# A nanobody against antibiotic biosynthesis monooxygenase

The target was antibiotic biosynthesis monooxygenase from Gammaproteobacteria.

Target sequence: MIVIIATMKVKEGSGPEFESVMSELADAVRKDEPGNIQYTINLTSDGDYVILEKYKDQAAVQAHQKATHFKTSFPKLSQHLDGPPKIQFLKEVY

Starting nanobody, numbered sequentially along the chain: QVQLVESGGGLVQPGGSLRLSCAASGIGNFFRDEGWYRQAPGKQRELVARSVIYGLLFYADSVKGRFTISRDNDKSTVYLQMNSLKPEDTAVYYCNIEVYDVKDGKTYESWGQGTQVTVSS

Modelled complex:
């Protein structure tokens, strides 16, 4: 199991549009990526968005990177981001 | 341990082009972010371009449309194509790589030594 945290700062006022695009992406990930275990969109108290991702293995992460639904959605997201996402990989303990 | 060597800097006239290269060695993971930063004399180091592990590209507003970050996975090399260069692009350019180690859950950051870019008549 591979766990990924993607933290994204969103431009002021872009929250609703970011959530709309991300919700469509999350639905497609859950539906069309059999190696994806979790893809949830979360909001911190500081106003940052956190995407919690879980995959069966490394090949599943690579399939996510290459997926058409991911490539189609990401240009729509980048206009709402206030800088590049911060990525963390986590070791699942339990 | 990742080691980075930048090259391709030099002197160029305004409106000219340069291609910077960053050769990486010691990469054992498939997952990494790569970026270019620059520091002009008397200024703080600033982001120029960054490629996130999912292929998302970010550019500073001052270089958007003129600079392109790319990579060659087979050669473990990151590029910065710089077109329509201006005197204000004069700086030392640094390559940065963050490698995500899936086995230990750690991020390892590496910086190159820098390559000088000078845009002058």
């Amino acid at each position: 199991m591979i766990v990924i945290i993607a933290t994204m700062k969103v431009k002021e006022g872009s929250g609703p549009e970011f959530e709309s695009v991300m919700s469509e992406l999350a639905d497609a990930v859950r539906k069309d990526e059999p190696g994806n275990i979790q893809y949830t969109i979360n909001l911190t108290s500081d106003g940052d968005y956190v995407i919690l991702e879980k995959y069966k293995d490394q090949a599943a992460v690579q399939a996510h990177q290459k997926a058409t639904h991911f490539k189609t959605s990401f240009p729509k997201l980048s206009q709402h981001l206030d800088g590049p996402p911060k990525i963390q990989f986590l070791k699942e303990v339990y | 341990q990742v080691q980075l060597v930048e090259s391709g800097g030099g002197l160029v006239q305004p409106g000219g082009s340069l291609r910077l290269s960053c050769a990486a060695s010691g990469i054992g993971n498939f997952f990494r972010d790569e970026g270019w930063y620059r520091q002009a004399p008397g200024k703080q180091r600033e982001l120029v371009a960054r490629s996130v592990i999912y292929g998302l590209l970010f550019y500073a507003d001052s270089v958007k449309g003129r600079f392109t970050i790319s990579r060659d996975n087979d050669k473990s090399t990151v590029y910065l194509q710089m077109n329509s260069l201006k005197p204000e692009d004069t700086a030392v350019y640094y390559c940065n790589i963050e490698v995500y180690d899936v086995k230990d859950g750690k991020t390892y950051e590496s910086w190159g030594q820098g390559t000088q870019v000078t845009v002058s008549s």

All structures and binding changes described here were computed, not measured.

## CDR2 and its neighbouring loops

The first design put leucine in place of the binder's Tyr54, in CDR2, and methionine in place of Val102, in CDR3. Tyr54 had hydrogen-bonded to the target's Glu53 and touched His64, Gln65 and Phe70, while Val102 met the target's Ile2 and Phe89. There was reason to expect weaker binding, and the starting sequence remained the working design. No reliable pose emerged, and neither substitution could be blamed alone.

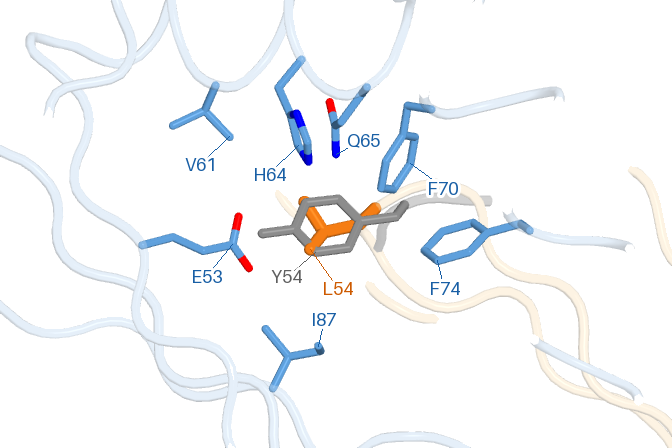
Leucine (orange) in place of Tyr54 (gray), with target residues including Glu53, His64, Gln65 and Phe70 in blue. These views use one predicted model apiece and draw its polar contacts as dashes; the description keeps to bonds found in a majority of the models.

Valine was tried in place of Phe58, a CDR2 residue lying against the target's Leu81, Gly83, Pro84 and Pro85. On the prediction, I would call this a heavy loser for binding. The complex could not be placed with confidence. Glycine and proline offer good surfaces for a flat ring, which valine was probably too small to cover.

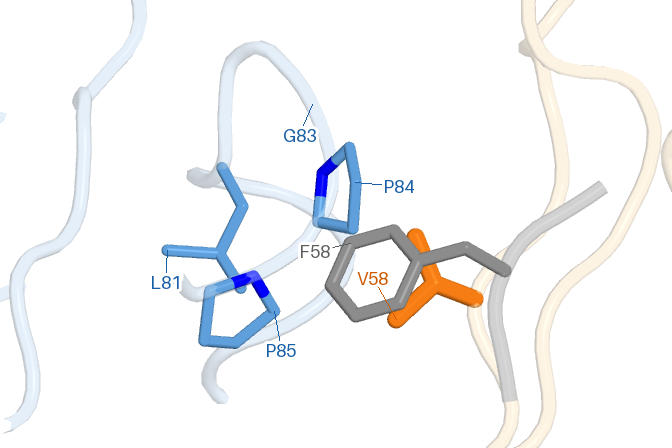
Valine in place of Phe58, with the target's Leu81, Gly83, Pro84 and Pro85.

Asparagine went in place of Ile53, in CDR2, which touched the target's Ile87 and Phe89 and hydrogen-bonded through its backbone to Gln65. Per the model, binding moved neither appreciably up nor down, and isoleucine stayed. Asn53 traded those contacts for the target's Phe70, and the binder's Tyr54 and Tyr100 lost some packing. Position 53 apparently did not require a hydrophobic side chain.

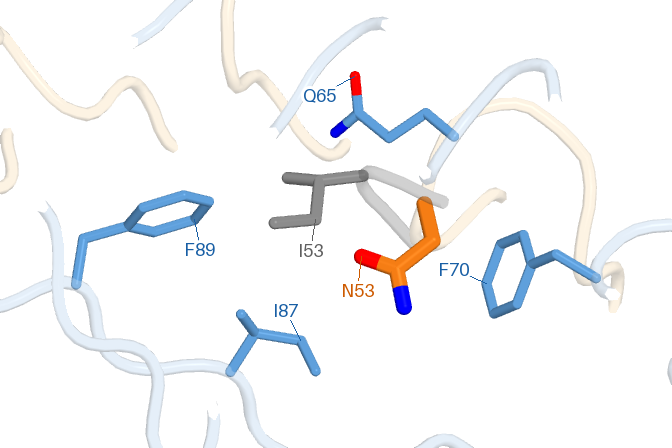
Asparagine in place of Ile53, with the target's Gln65, Phe70, Ile87 and Phe89.

The next design had valine in place of Phe31, in CDR1, and glutamate in place of Tyr100, in CDR3. Both rings had touched the target's Phe89, with Phe31 also reaching Gln58, Val61 and Gln62, and Tyr100 reaching Ile87. The complex was predicted to form far less readily, and its pose was uncertain. Stripping both rings from a hydrophobic patch while adding a charge was a plausible cause.

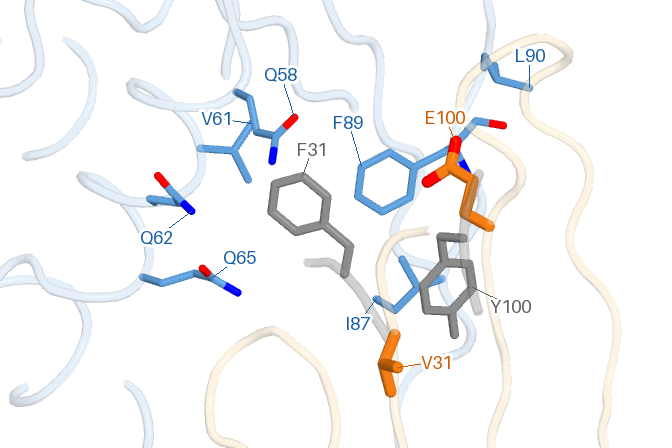
Valine in place of Phe31 and glutamate in place of Tyr100, laid onto the earlier pose, with the target's Val61, Ile87 and Phe89.

Serine in place of Ile53, asparagine in place of Tyr54 and tryptophan in place of Phe58 came together. The old residues had spanned the target from Gln65 and Phe70 to Pro84 and Phe89. There was reason to expect stronger binding, and this became the working design. Ser53 kept the backbone bond to the target's Gln65 and contact with Phe89, Asn54 retained only Phe70, and Trp58 covered Gly83 and Pro84. The contacts thinned, so they did not explain the gain, and no one substitution could take the credit.

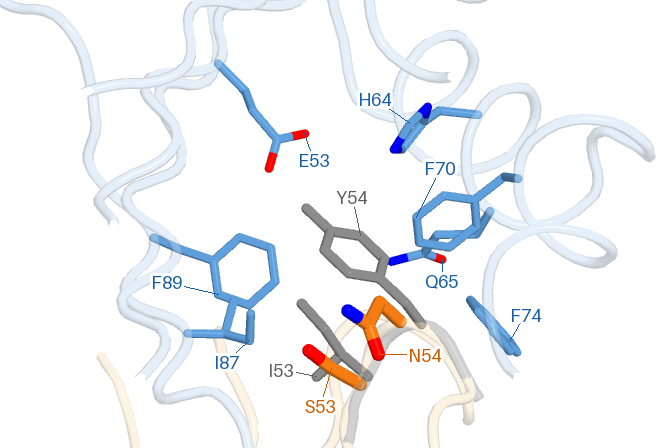
Serine in place of Ile53 and asparagine in place of Tyr54, with the target's Gln65, Phe70 and Phe89.

Isoleucine in place of Asn54 was paired with phenylalanine in place of Gly55. Asn54 had rested on the target's helical Phe70, and Gly55 had just grazed Phe74. I would call the pair a predicted loser for binding. Phe55 reached both target rings, but the pose shifted, Ile54 found no stable partner and Ser53 left the target's Phe89. The added bulk may have displaced the loop.

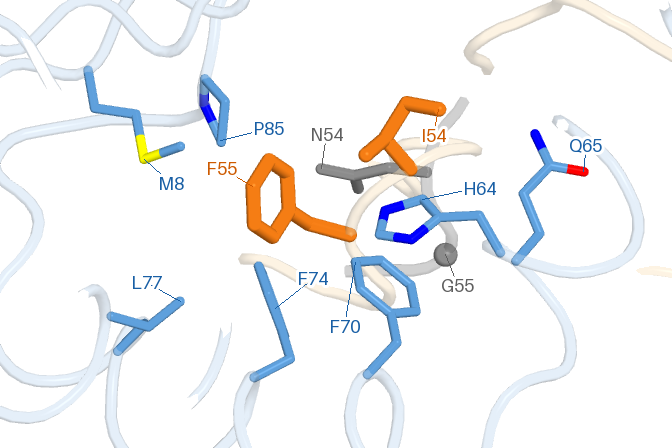
Isoleucine in place of Asn54 and phenylalanine in place of Gly55, the old binder laid onto the new pose, with the target's Phe70 and Phe74.

## The target's proline loop and strand

Tyrosine was tried in place of Trp58, which covered the target's Gly83 and Pro84. Modelled binding moved downward from the working design. Tyr58 touched the same residues, and CDR1 even gained contacts, so lost partners were not the explanation. Tryptophan's broader ring may simply have covered this loop better.

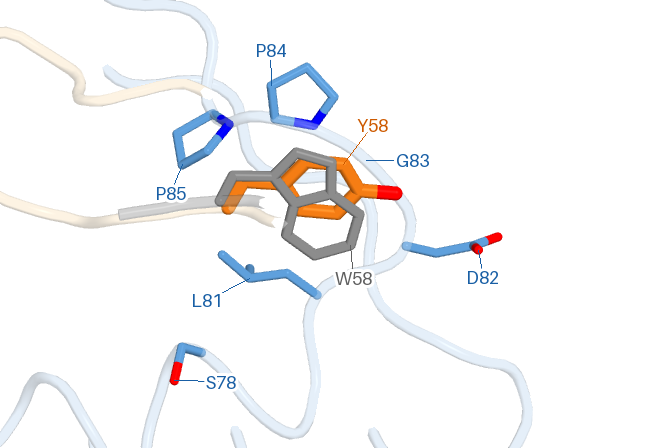
Tyrosine in place of Trp58, with the target's Gly83, Pro84 and Pro85.

Leucine went in place of Tyr100, which now touched only Phe89, on a target strand. The complex was expected to form much less readily, and no dependable pose was found. Since leucine is also hydrophobic, the position probably needed an aromatic ring's shape or reach.

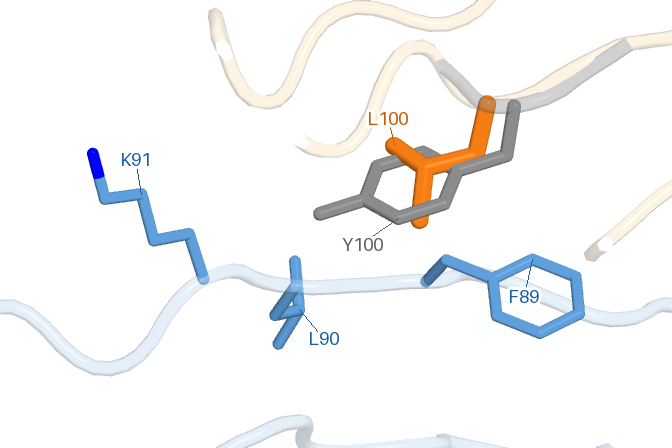
Leucine in place of Tyr100, with the target's Phe89, Leu90 and Lys91.

Phenylalanine was put in place of Leu56, a CDR2 residue then touching the target's Pro85. There was reason to expect tighter binding, and the substitution joined the working design. Phe56 kept that contact and added the target's Phe74, Ser78 and Leu81. The ring probably filled a largely nonpolar space between helix and loop.

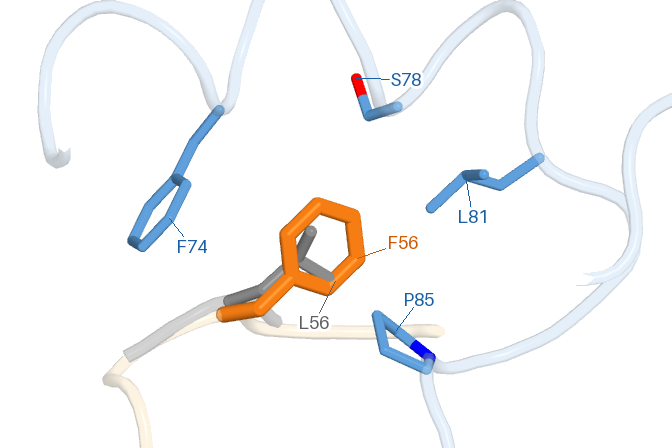
Phenylalanine in place of Leu56, with the target's Phe74, Ser78, Leu81 and Pro85.

## The target's helices

Tryptophan was tried in place of Asn54, beside the target's Phe70. I would call it a loser for computed binding. Trp54 reached the target's Gln65, Phe70, Phe74, Pro85 and Ile87, but Ser53 lost its backbone bond to Gln65 and its contact with Phe89. The ring seemed to gain its contacts at its neighbour's expense.

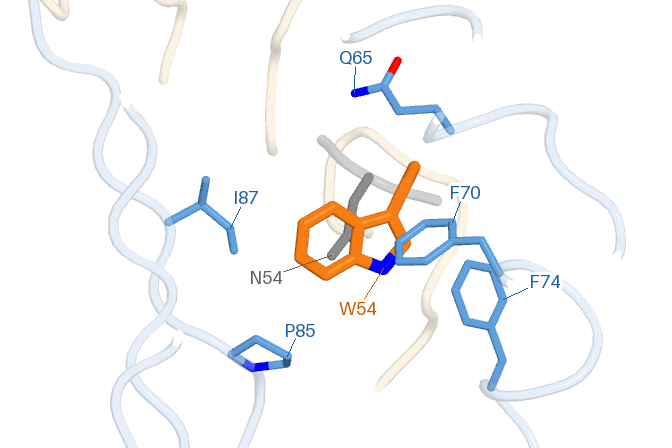
Tryptophan in place of Asn54, with the target's Gln65, Phe70, Phe74, Pro85 and Ile87.

Isoleucine in place of Phe30, in CDR1, accompanied tyrosine in place of Phe56. Phe30 had touched the target's Gln62, while Phe56 lay among Phe74, Ser78, Leu81 and Pro85. Per the model, binding moved upward, and both were carried forward. Tyr56 kept the same partners, and Ile30 only brushed the target's Gln58 and Gln62. These contacts showed neither why the pair helped nor which substitution mattered.

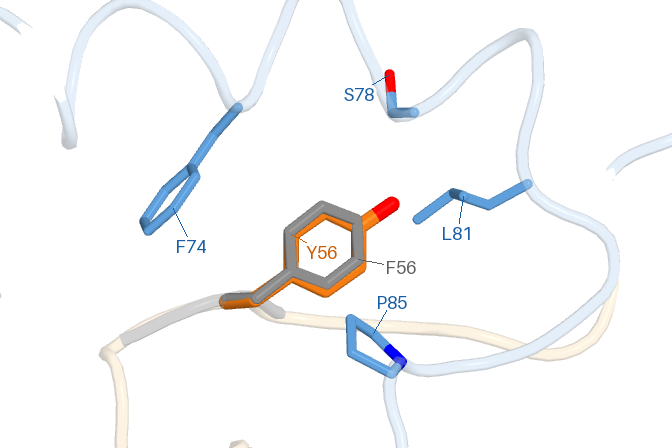
Tyrosine in place of Phe56, with the target's Phe74, Ser78, Leu81 and Pro85.

Lysine in place of Phe31 came with phenylalanine in place of Trp58. Phe31 had bridged the target's helical Gln58, Val61, Gln62 and Gln65 to Phe89, and Trp58 had covered Gly83 and Pro84. The complex was predicted to form far less readily. Phe58 kept its partners, but Lys31 held only the target's Phe89, and Ser53 and Tyr56 also lost packing. Losing the helix contacts probably hurt, though the smaller ring at 58 may have contributed.

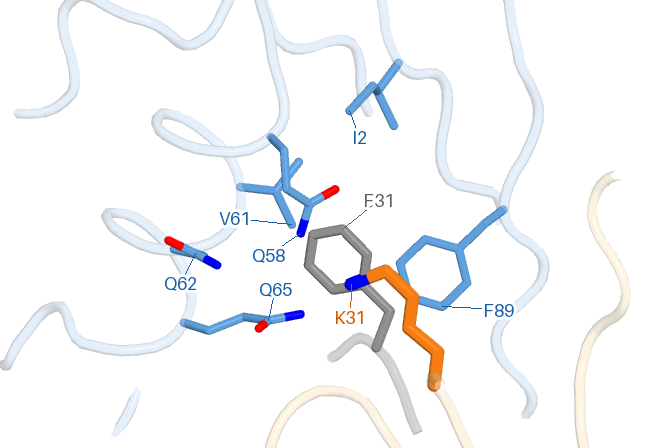
Lysine in place of Phe31, with the target's Gln58, Val61, Gln62, Gln65 and Phe89.

Tyrosine was restored in place of Asn54, next to the target's Phe70. There was reason to expect much weaker binding. Tyr54 touched the target's Gln65, Phe70 and Ile87 without regaining its original bond to Glu53, and Ser53 lost Phe89. The remodelled loop apparently suited a small residue here, although size alone could not explain why tyrosine cost more than tryptophan.

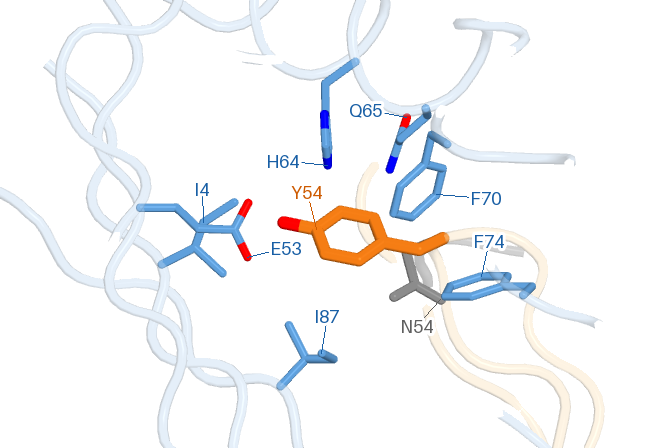
Tyrosine in place of Asn54, with the target's Glu53, Gln65, Phe70 and Ile87.

Another design combined isoleucine in place of Phe31, threonine in place of Ser53 and glutamine in place of Tyr56. Phe31 and Ser53 had shared the target's Phe89, and Phe31 and Tyr56 each lay against a helix. I would call the set a severe loser for predicted binding. It gave no trustworthy pose, perhaps because two well-seated rings were removed at once.

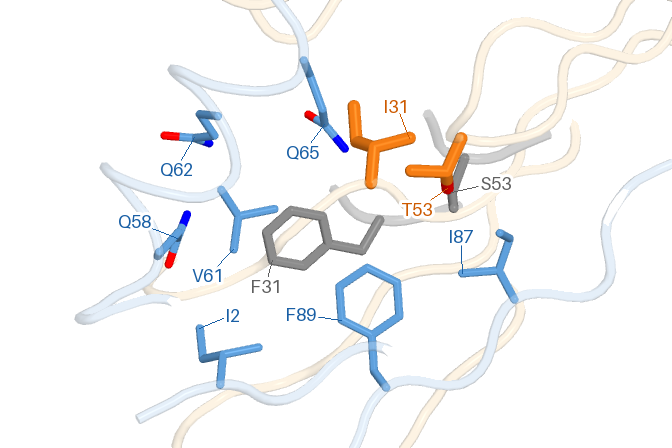
Isoleucine in place of Phe31 and threonine in place of Ser53, with the target's Val61, Gln65 and Phe89.

Threonine alone went in place of Phe31, the bridge between the target's helix and Phe89. Modelled binding moved downward. Thr31 kept only Phe89, and Ser53 and Tyr56 lost packing, which a new salt bridge from the binder's Asp61 to the target's Lys11 did not offset. Threonine was probably too short to span the gap.

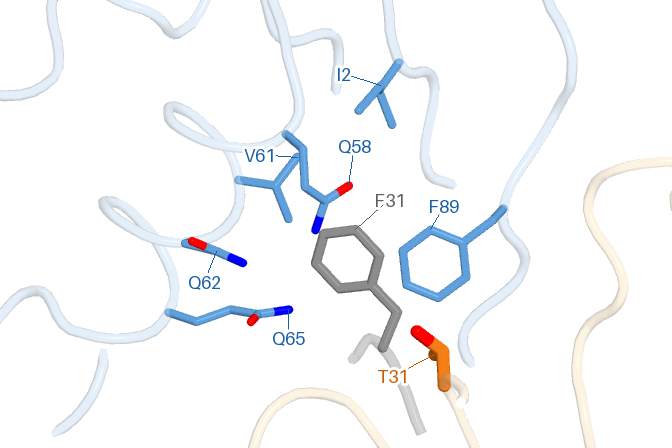
Threonine in place of Phe31, with the target's Gln58, Val61, Gln62, Gln65 and Phe89.

## Around the target's Ile87, Phe89 and Ile2

Tyrosine was put in place of Val52, a CDR2 residue touching the target's Ile87. The complex was expected to form more readily, and this became the working design. Tyr52 kept Ile87, lay against Pro85 and hydrogen-bonded to that proline's backbone. Trp58 gained a hydrogen bond to the target's Gly83 backbone, while Ser53 left Phe89 and bonded to Gln65, which Asn54 now touched too. Tyrosine likely suited the site by supplying both a ring and a donor for an exposed carbonyl.

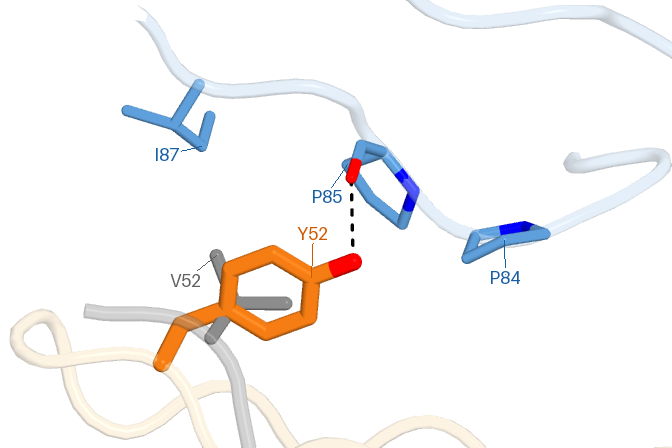
Tyrosine in place of Val52, with the target's Pro84, Pro85 and Ile87.

Histidine was tried in place of Phe31, which still linked the target's helix to Phe89. There was reason to expect far weaker binding. His31 retained the target's Gln58, Val61 and Phe89 but lost Gln62 and Gln65, and Asn54 and Val102 also lost contacts. The site apparently wanted a large nonpolar ring, though the contacts did not explain why histidine cost more than threonine.

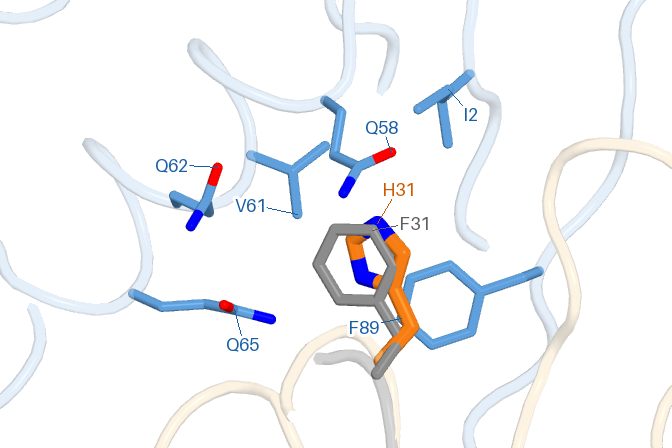
Histidine in place of Phe31, with the target's Gln58, Val61, Gln62, Gln65 and Phe89.

Lysine went in place of Val102, which sat against the target's Ile2 and Gln58. I would call it a heavy loser for predicted binding. Lys102 scarcely reached Ile2, the pose shifted, and Ile30 and Phe31 lost helix contacts despite new packing elsewhere. A long, charged side chain probably fitted poorly where compact valine had sat.

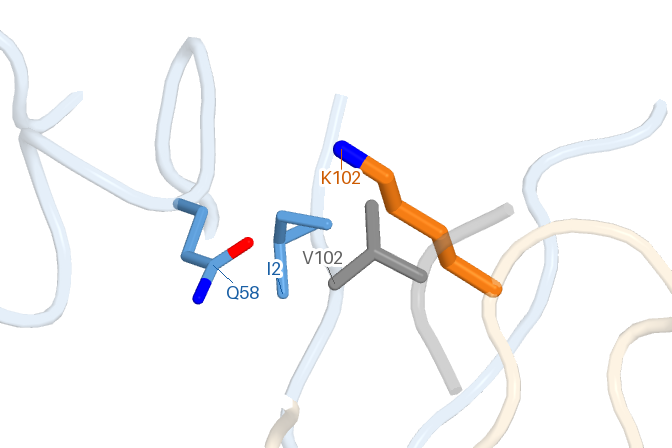
Lysine in place of Val102, with the target's Ile2 and Gln58.

## The interface as a whole

The best design carried Ile30, Tyr52, Ser53, Asn54, Tyr56 and Trp58. It was predicted to bind far better than the starting nanobody, through a confidently modelled interface.

Its sequence was: QVQLVESGGGLVQPGGSLRLSCAASGIGNIFRDEGWYRQAPGKQRELVARSYSNGYLWYADSVKGRFTISRDNDKSTVYLQMNSLKPEDTAVYYCNIEVYDVKDGKTYESWGQGTQVTVSS

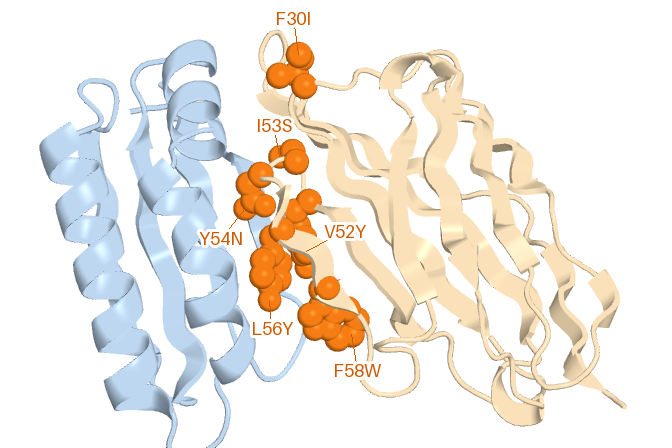
The final complex, with the target pale blue, the binder pale orange and side chains that differ from the start as orange spheres.

The predictions favored an interface carried by the binder's aromatic residues. Phe31 bridged the target's helix around Val61 to Phe89, which Tyr100 also touched. Tyrosine or phenylalanine at 56 filled the space among the target's Phe74, Ser78, Leu81 and Pro85. Tyr52 and Trp58 covered the target's proline loop and hydrogen-bonded to its backbone.

Between these rings, the predictions favored modest side chains: small polar residues at binder positions 53 and 54, near the target's Gln65, and valine at 102, against Ile2. They argued against replacing Phe31 or Tyr100, shrinking position 58, putting lysine at 102 or adding bulk at 54 in the remodelled loop, where extra contacts came with weaker computed binding.